# Antibody Fv variants against an ArsR/SmtB family transcription factor

The target is an ArsR/SmtB family transcription factor from Actinomycetes.

Target sequence: MSTAADRAELAPAAAAARVDVVLAALAEPVRRRLLEHLGGAERAAGELVAAAADEFGISQPATSQHLRVLREAGVVVVRTDGPRRLYRVEPQGLSVVEGWLARFLDPFAQPLDALETELVRGRRDRRRGAQRSTGGTEATGT

Starting Fv, numbered sequentially along each chain: VH: QVQLQESGPGLVKPSQTLSLTCSFSGFSLDDDDVSVGWIRQPSGKGLEWLAHIYWDDKKIYNPSLKSRLTISKDTSKNQVSLKITSVTAADTAVYFCARNIEALSAFDSWGQGTLVTVSS VL: DIQMTQSTSSLSASVGDRVTITCRASQSIEKELNWYQQKPGKAVKLLIYWASSLQSGVPSRFSGSGSGTDYTLTISSLQQEDFATYFCQQQYPYPLTFGQGTKLEIK

Predicted starting complex, target first:
């Protein structure tokens, strides 16, 4: 049986490795554009290859490799429909990065973030005109 | 480079079974982006798709011929085979094997074809 | 089953001509259409996939267009090596089907 420390280390290390894999997959502009071409729909591989050739001038083998990277990262899934291989974004594949990003993008994720208070005290408040919305900050702006 | 080569008997008698082999190089059937299909062309006529086999052994047949067709593969030998039972003169054709690739949704590489004649 | 029709079975042209070959599907195929070139005794060659995308190694004088049921292959300036038979092919659904072919001959 693993100790609590061992279990905690494995969980954070596994989450960090997951984030690394997804971020690496998304770092390539071509792969991000392929996701945008998919949108919320299913698209055949041939359509994605044609779009990549038109937009980026890249070859079919290069596009296939990009799709493989996205699939192996769990960011897209594929299903068969007769002769078609249909790709779709897998939102759960992106959730680890979404969750990681949300920690920095939502100043109200916790009741009144201490960092928000520090920033308001250190510079002019974003109040309407001369006042800021965070109440309790000093009367001087900025 | 990708190459495919058909081999077959040349001449087959009516009511017998026609056996064809496609040997290929430059790719593997354990690649999930790839399938191999058979297409035939009777003299002076168009192309007719017969069957496909995928990396995971999924097999798809032309419904008009399905009862007479058997496709199989040997991934270790880079071979795909087709059998057509109970042949008639209507089965006289040039037979092609070709790679179909997911990323193109097309037959991107073809063999040169092998003529099979059904005659008494 | 989707029928693919190439209404012109034979077309005569001279080197340097602009040539257009047409293909009609019996129902909409949403651009899942390919074009192939066949010369006697030679392997068939893929030219265009997904209605308009040029296969690697195919000269830029070849182009494809169309949507729905109507598709075209265009050769902008015909070369000696382009005299061949051209087939369209629909890729979805099964069974996969081909047009009857258009033979391009020297005038």
């Amino acid at each position: 049986m693993s100790t609590a420390a061992d279990r905690a280390e494995l969980a954070p290390a596994a989450a960090a490795a997951r984030v690394d894999v997804v971020l690496a997959a998304l770092a390539e502009p071509v792969r991000r554009r392929l996701l945008e071409h998919l949108g919320g729909a299913e698209r055949a591989a041939g359509e994605l290859v044609a779009a990549a050739a038109d937009e980026f001038g890249i070859s079919q083998p290069a596009t296939s490799q990009h799709l493989r990277v996205l699939r192996e990262a769990g960011v897209v899934v594929v299903r068969t429909d007769g002769p078609r291989r249909l790709y779709r974004v897998e939102p759960q594949g992106l959730s680890v990065v979404e969750g990681w990003l949300a920690r920095f993008l939502d100043p109200f994720a916790q009741p009144l973030d201490a960092l928000e208070t520090e920033l308001v005290r250190g510079r002019r408040d974003r109040r309407r005109g001369a006042q800021r919305s965070t109440g309790g900050t000093e009367a001087t702006g900025t | 480079q990708v190459q495919l080569q058909e081999s077959g008997p040349g001449l087959v008698k009516p009511s017998q079974t026609l056996s064809l082999t496609c040997s290929f190089s430059g790719f593997s059937l354990d690649d999930d982006d790839v399938s191999v299909g058979w297409i035939r062309q009777p003299s002076g006529k168009g192309l007719e798709w017969l069957a496909h086999i995928y990396w995971d052994d999924k097999k798809i047949y032309n419904p008009s011929l399905k009862s007479r067709l058997t496709i199989s593969k040997d991934t270790s030998k880079n071979q795909v085979s087709l059998k057509i039972t109970s042949v008639t003169a209507a089965d006289t054709a040039v037979y092609f094997c070709a790679r179909n690739i997911e990323a193109l949704s097309a037959f991107d590489s073809w063999g040169q074809g092998t003529l099979v004649t059904v005659s008494s | 089953d989707i029928q693919m029709t190439q209404s012109t079975s034979s077309l005569s042209a001279s080197v340097g001509d602009r040539v257009t070959i047409t293909c009609r599907a019996s129902q909409s195929i949403e651009k899942e259409l390919n074009w192939y070139q066949q010369k006697p005794g030679k392997a068939v060659k893929l030219l265009i996939y997904w209605a308009s995308s040029l296969q690697s190694g195919v000269p830029s004088r070849f182009s494809g267009s169309g949507s729905g049921t109507d598709y075209t292959l265009t050769i902008s300036s015909l070369q000696q090596e382009d005299f061949a038979t051209y087939f369209c092919q629909q890729q979805y659904p099964y069974p996969l089907t081909f047009g009857q072919g258009t033979k391009l001959e020297i005038k």

All structures here, and all gains, losses and ties in binding, are computational estimates rather than measurements.

Step 1. With heavy-chain aspartate 31 mutated to glutamate, the predicted interaction with the target is essentially unaffected. Asp31, in CDR-H1, only grazes target Arg68. The longer glutamate keeps the negative charge but finds no lasting partner, and heavy-chain Glu102 loses its contact with target Ala45. Position 31 appears to contribute little with either acid, and the starting design remains the running best.

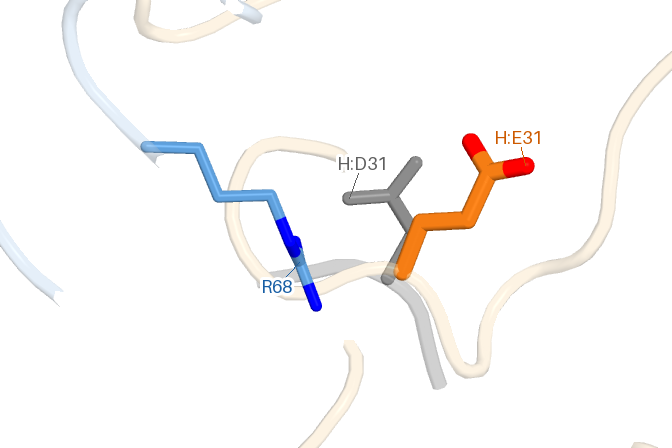
Heavy-chain aspartate 31 to glutamate, with the old side chain in gray, the new one in orange and target Arg68 in blue. In every panel, a dashed line is a polar contact in that particular model; the discussion ignores those that don't recur across predictions.

Step 2. Mutating heavy-chain serine 105 to arginine moves predicted binding downward. The small serine in CDR-H3 lies just within reach of target Gly46, whereas the arginine cannot be placed with confidence. A long, charged side chain may be hard to fit here, but there is no reliable structure to confirm that. Ser105 stays.

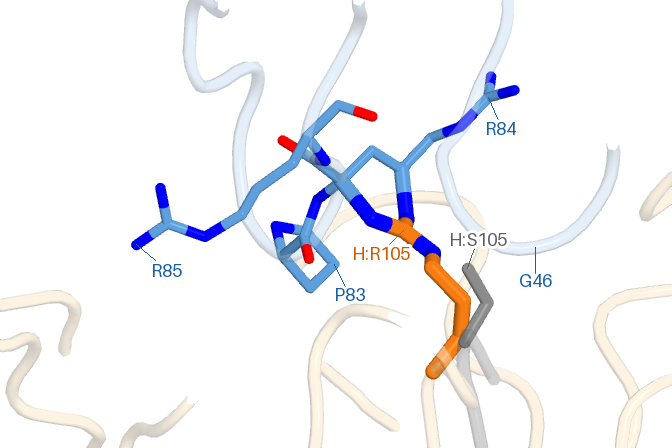
Heavy-chain serine 105 to arginine, shown with target Gly46, Pro83, Arg84 and Arg85.

Step 3. For heavy-chain alanine 103 to methionine, the result is improved predicted binding. Alanine at this CDR-H3 position rests against target Gln60 alone. Methionine also reaches target Ala45, Val49, Ser64 and Tyr87, and its backbone forms a hydrogen bond with the backbone of target Gly46. Its flexible, nonpolar side chain probably fills space between the target's helices and strand that alanine leaves empty.

The charged contacts shift as well. Heavy-chain Asp33 gains a salt bridge to target Arg85, while heavy-chain Glu102 loses its own bridge to that arginine and its contact with target Ala45. Heavy-chain Asp32 loses its bridge to target Arg71. The Met103 variant becomes the running best.

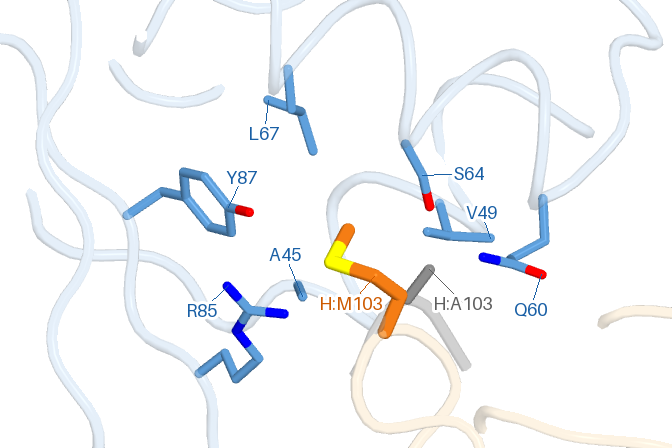
Heavy-chain alanine 103 to methionine, shown with target Ala45, Val49, Gln60, Ser64, Leu67, Arg85 and Tyr87.

Step 4. The light-chain tyrosine 92 to aspartate variant is expected to bind less strongly than the running best. Tyr92, in CDR-L3, lies against target Asp81, Pro83 and Arg84 and forms a hydrogen bond to Asp81. Aspartate keeps the contacts with Pro83 and Arg84 but gives up Asp81.

The new acid forms a salt bridge to target Arg84, but light-chain Glu32 loses its bridge to the same residue. Trading one ion pair for another probably does little to repay the loss of the ring, even with an added contact between heavy-chain Met103 and target Leu67. Tyr92 is retained.

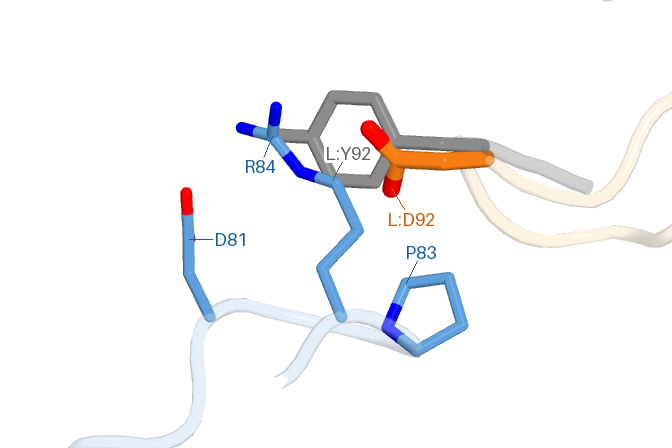
Light-chain tyrosine 92 to aspartate, shown with target Asp81, Pro83 and Arg84.

Step 5. In the heavy-chain aspartate 33 to glutamate variant, the modelled interaction with the target is strengthened. In the running best, this CDR-H1 aspartate pairs with target Arg85. Glutamate turns instead to a target helix, making a salt bridge with Arg68 and a hydrogen bond with Ser64. Heavy-chain Asp32 takes over the bridge to target Arg85, and heavy-chain Glu102 no longer rests against that arginine. The extra methylene seems to let the neighbouring CDR-H1 acids each serve a different arginine. Glu33 is carried forward.

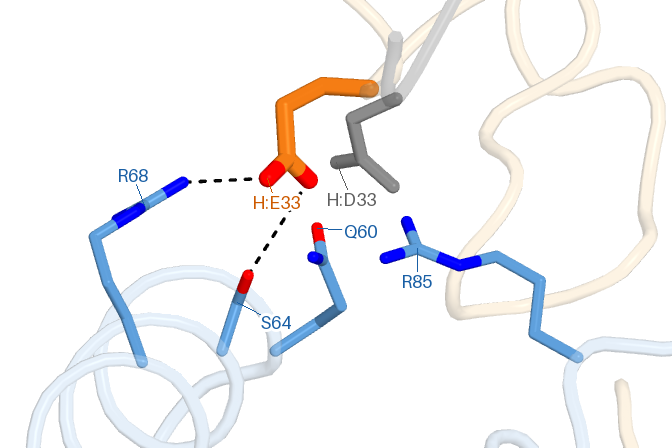
Heavy-chain aspartate 33 to glutamate, shown with target Gln60, Ser64, Arg68 and Arg85.

Step 6. With light-chain tryptophan 50 mutated to serine, predicted affinity trails far behind that of the running best. The CDR-L2 tryptophan covers target Ala44, Gly46, Glu47 and Ala50, where a loop leads into a helix. These mostly small residues plausibly let a broad ring lie close to the target backbone, over an area that serine could not cover. The serine variant has no dependable modelled arrangement, so this explanation rests on the tryptophan's contacts alone. Trp50 stays.

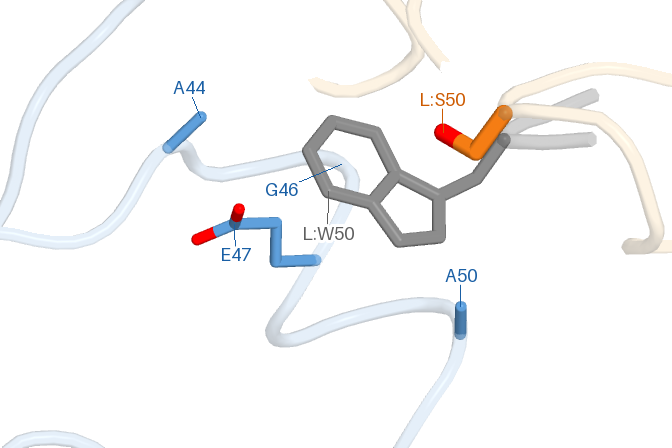
Light-chain tryptophan 50 to serine, shown with target Ala44, Gly46, Glu47 and Ala50.

Step 7. With heavy-chain methionine 103 mutated to serine, interaction with the target is predicted to be strongly disfavoured. Serine keeps the backbone hydrogen bond to target Gly46 and forms hydrogen bonds with target Gln60 and Ser64, but the methionine's packing, including that against target Ala45, Val49 and Tyr87, is gone. Heavy-chain Glu102 recovers its contact and salt bridge with target Arg85, while heavy-chain Glu33 loses its bridge to target Arg68. New polar bonds apparently cannot replace nonpolar bulk at this site. Met103 is retained.

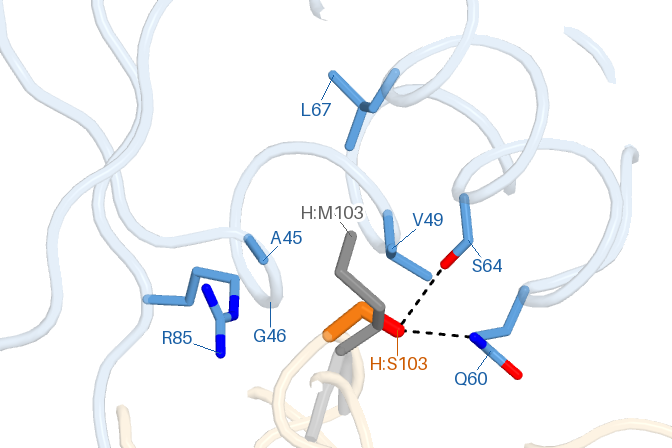
Heavy-chain methionine 103 to serine, shown with target Ala45, Gly46, Val49, Gln60, Ser64, Leu67 and Arg85.

Step 8. Mutating light-chain tryptophan 50 to asparagine sends computed binding sharply downward. Asparagine only brushes target Gly46 and Glu47 and misses Ala44 and Ala50. Light-chain Tyr49 and Ser53 also lose contact with target Ala50, so the loss extends beyond the mutated residue.

Heavy-chain Asp32, Glu102 and Met103 gain contacts with target Arg71, Arg85 and Leu67, respectively, but these do not compensate. Together with step 6, this suggests that the patch needs a large ring surface that small polar residues lack. The running best keeps Trp50.

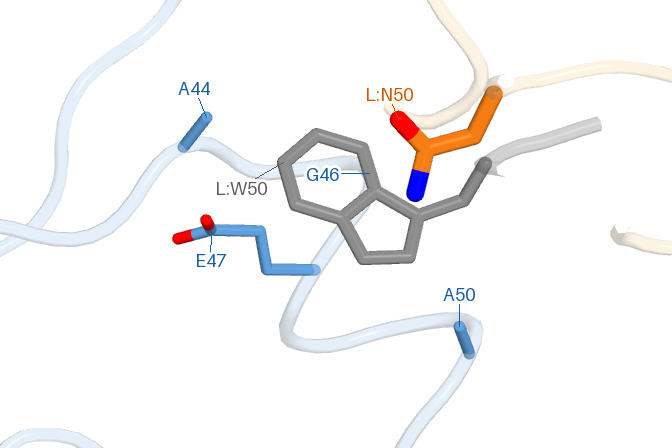
Light-chain tryptophan 50 to asparagine, shown with target Ala44, Gly46, Glu47 and Ala50.

Step 9. For light-chain tyrosine 94 to glutamine, the result is much poorer predicted binding. Tyr94, in CDR-L3, sits against the target loop at Gly82 and Pro83, whereas glutamine makes only a glancing contact with Gly82. Light-chain Tyr92 also comes away from target Pro83, although heavy-chain Glu102 gains contact with target Arg85. Glycine and proline often make a good seat for an aromatic face, and a flexible amide is probably a poor substitute. Tyr94 stays.

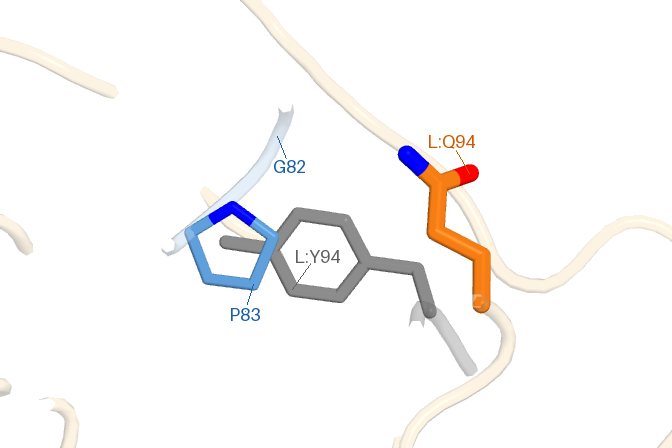
Light-chain tyrosine 94 to glutamine, shown with target Gly82 and Pro83.

Step 10. The heavy-chain tyrosine 54 to phenylalanine variant is expected to bind about as strongly as the running best. Tyr54, in CDR-H2, has only marginal contact with target Gly82 and Pro83. Without the hydroxyl, the ring makes no persistent contact with the target, so the tie suggests that the hydroxyl contributes little. The mutation is not carried forward.

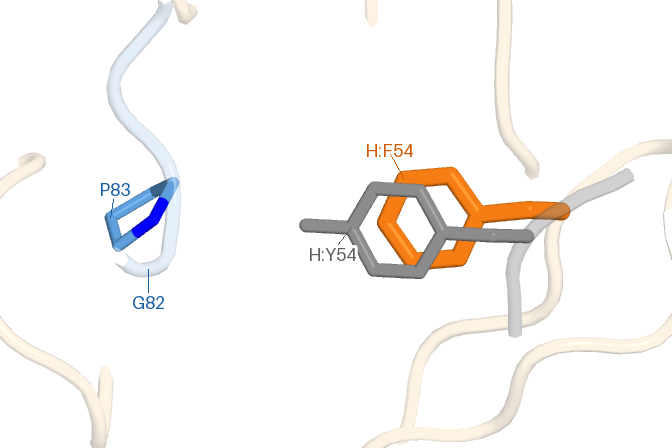
Heavy-chain tyrosine 54 to phenylalanine, shown with target Gly82 and Pro83.

Step 11. In the heavy-chain methionine 103 to leucine variant, the modelled interaction is greatly weakened. Leucine still meets target Ala45, Gln60, Ser64 and Tyr87 and keeps the backbone bond to Gly46, but it does not reach Val49. Heavy-chain Asp32 loses its salt bridge to target Arg85, and heavy-chain Glu102 settles against that arginine.

Of alanine, serine, leucine and methionine, only methionine touches target Val49, which suggests that a long, unbranched shape matters as well as nonpolar character. The contact changes are modest for so large a drop and may explain only part of it. Met103 is retained.

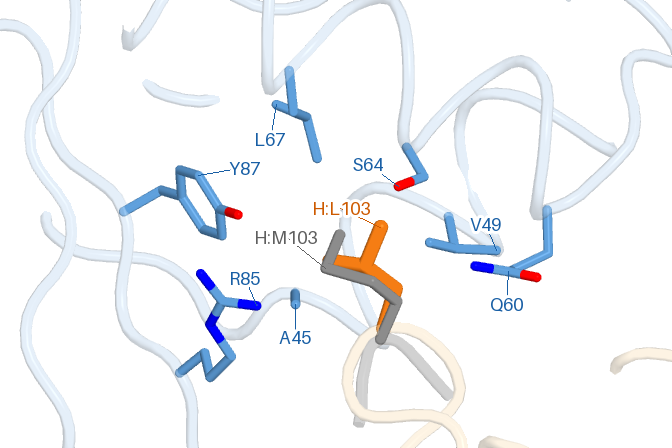
Heavy-chain methionine 103 to leucine, shown with target Ala45, Val49, Gln60, Ser64, Leu67, Arg85 and Tyr87.

Step 12. With heavy-chain isoleucine 101 mutated to asparagine, predicted affinity exceeds that of the running best. The CDR-H3 isoleucine simply rests against target Gln60, whereas asparagine forms a hydrogen bond with it. An amide is plausibly a better partner for this glutamine than a branched hydrocarbon. Heavy-chain Asp32 also regains its salt bridge to target Arg71, and heavy-chain Met103 adds contact with target Arg85, so some of the benefit may be indirect. Asn101 joins the running best.

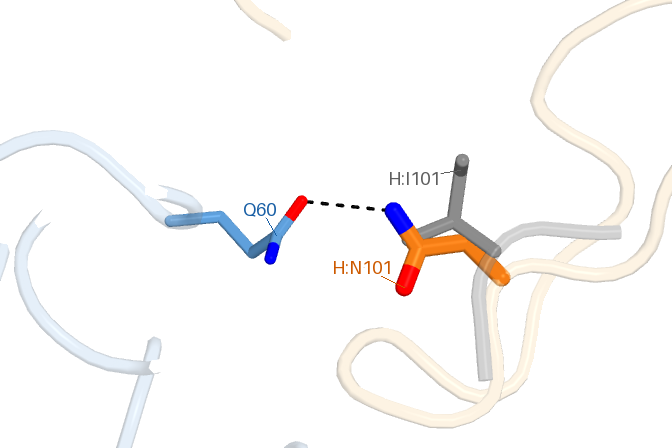
Heavy-chain isoleucine 101 to asparagine, shown with target Gln60.

Step 13. With light-chain proline 93 mutated to serine, interaction with the target is predicted to be favoured. Either residue at this CDR-L3 position only skims target Pro83. Light-chain Tyr92 loses its hydrogen bond to target Asp81 and its contact with Pro83, and light-chain Glu32 stops packing against target Arg84 while keeping the salt bridge. These contacts do not explain the gain, though removing proline's backbone constraint may let the loop relax. Ser93 is carried forward.

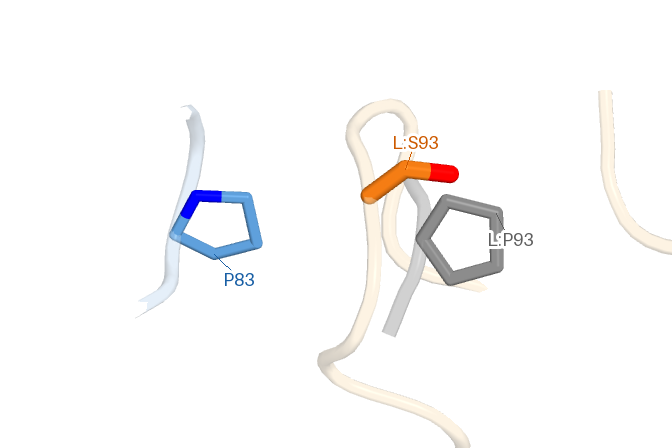
Light-chain proline 93 to serine, shown with target Pro83.

Step 14. Mutating light-chain serine 93 to asparagine moves predicted binding in neither direction to any clear degree. Asparagine has the same faint contact with target Pro83 as serine. The tie fits the idea that the gain in step 13 comes from removing proline more than from any specific serine interaction. Ser93 stays.

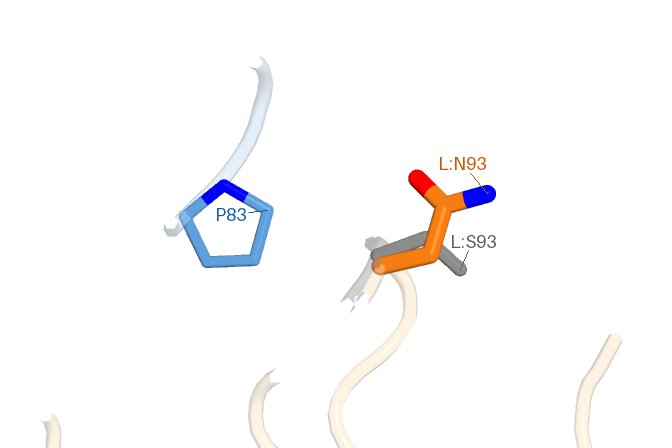
Light-chain serine 93 to asparagine, shown with target Pro83.

Step 15. For light-chain tyrosine 94 to histidine, the result is roughly unchanged predicted binding. Histidine lies against target Gly82 and Pro83 as tyrosine does. Set beside the glutamine of step 9, this suggests that a flat aromatic ring is what matters here and that the tyrosine hydroxyl is dispensable. The running best keeps Tyr94.

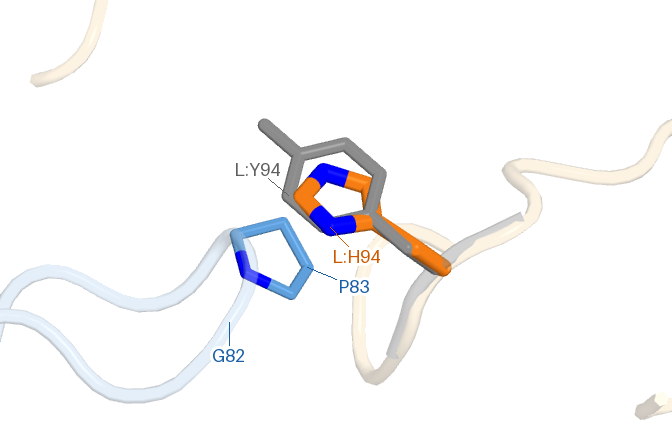
Light-chain tyrosine 94 to histidine, shown with target Gly82 and Pro83.

Step 16. The light-chain glutamate 32 to tyrosine variant is expected to bind about as strongly as the running best. The CDR-L1 glutamate forms a salt bridge with target Arg84, whereas tyrosine lies against both that arginine and target Ala44. Light-chain Glu30 also loses its bridge to Arg84, while light-chain Tyr92 gains a backbone hydrogen bond to it. The new packing and hydrogen bond appear to balance the lost ion pairs. Glu32 is retained.

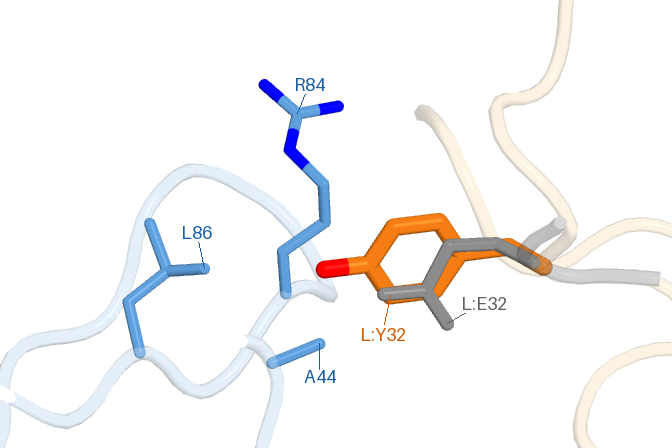
Light-chain glutamate 32 to tyrosine, shown with target Ala44, Arg84 and Leu86.

The best design overall is the one from step 13. It carries heavy-chain aspartate 33 to glutamate, isoleucine 101 to asparagine and alanine 103 to methionine, together with light-chain proline 93 to serine. It is predicted to bind far better than the starting design, and its interface is modelled with confidence.

Final Fv: VH: QVQLQESGPGLVKPSQTLSLTCSFSGFSLDDDEVSVGWIRQPSGKGLEWLAHIYWDDKKIYNPSLKSRLTISKDTSKNQVSLKITSVTAADTAVYFCARNNEMLSAFDSWGQGTLVTVSS VL: DIQMTQSTSSLSASVGDRVTITCRASQSIEKELNWYQQKPGKAVKLLIYWASSLQSGVPSRFSGSGSGTDYTLTISSLQQEDFATYFCQQQYSYPLTFGQGTKLEIK

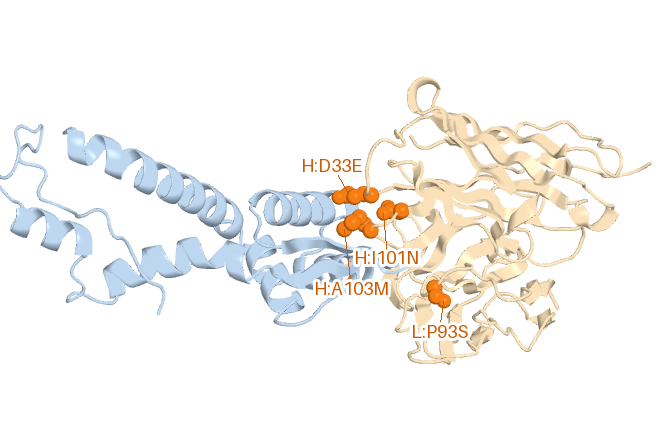
The whole final complex, with the target in pale blue, the Fv in pale orange and the side chains that differ from the start as orange spheres.

Against this target, the predictions favour an interface built on packing at heavy-chain position 103 and light-chain positions 50 and 94. Heavy-chain 103 does best as methionine, spanning target Ala45, Val49, Gln60, Ser64, Arg85 and Tyr87. Light-chain 50 does best as tryptophan, covering target Ala44, Gly46 and Glu47. Light-chain 94 calls for a ring, either tyrosine or histidine, against target Gly82 and Pro83.

Around these positions, the predictions favour well-matched polar partners: heavy-chain Asp32 and Glu33 for target Arg68, Arg71 and Arg85, and heavy-chain Asn101 for target Gln60. Target Arg84 is served about equally by glutamate or tyrosine at light-chain 32, alongside light-chain Tyr92. Light-chain 93 does well as serine or asparagine, and proline there is less favoured.

Conservative mutations at heavy-chain 31 and 54 offer no computed benefit. The choices the predictions argue against are alanine, serine or even leucine at heavy-chain 103, arginine at heavy-chain 105, small polar residues at light-chain 50, aspartate at light-chain 92 and glutamine at light-chain 94.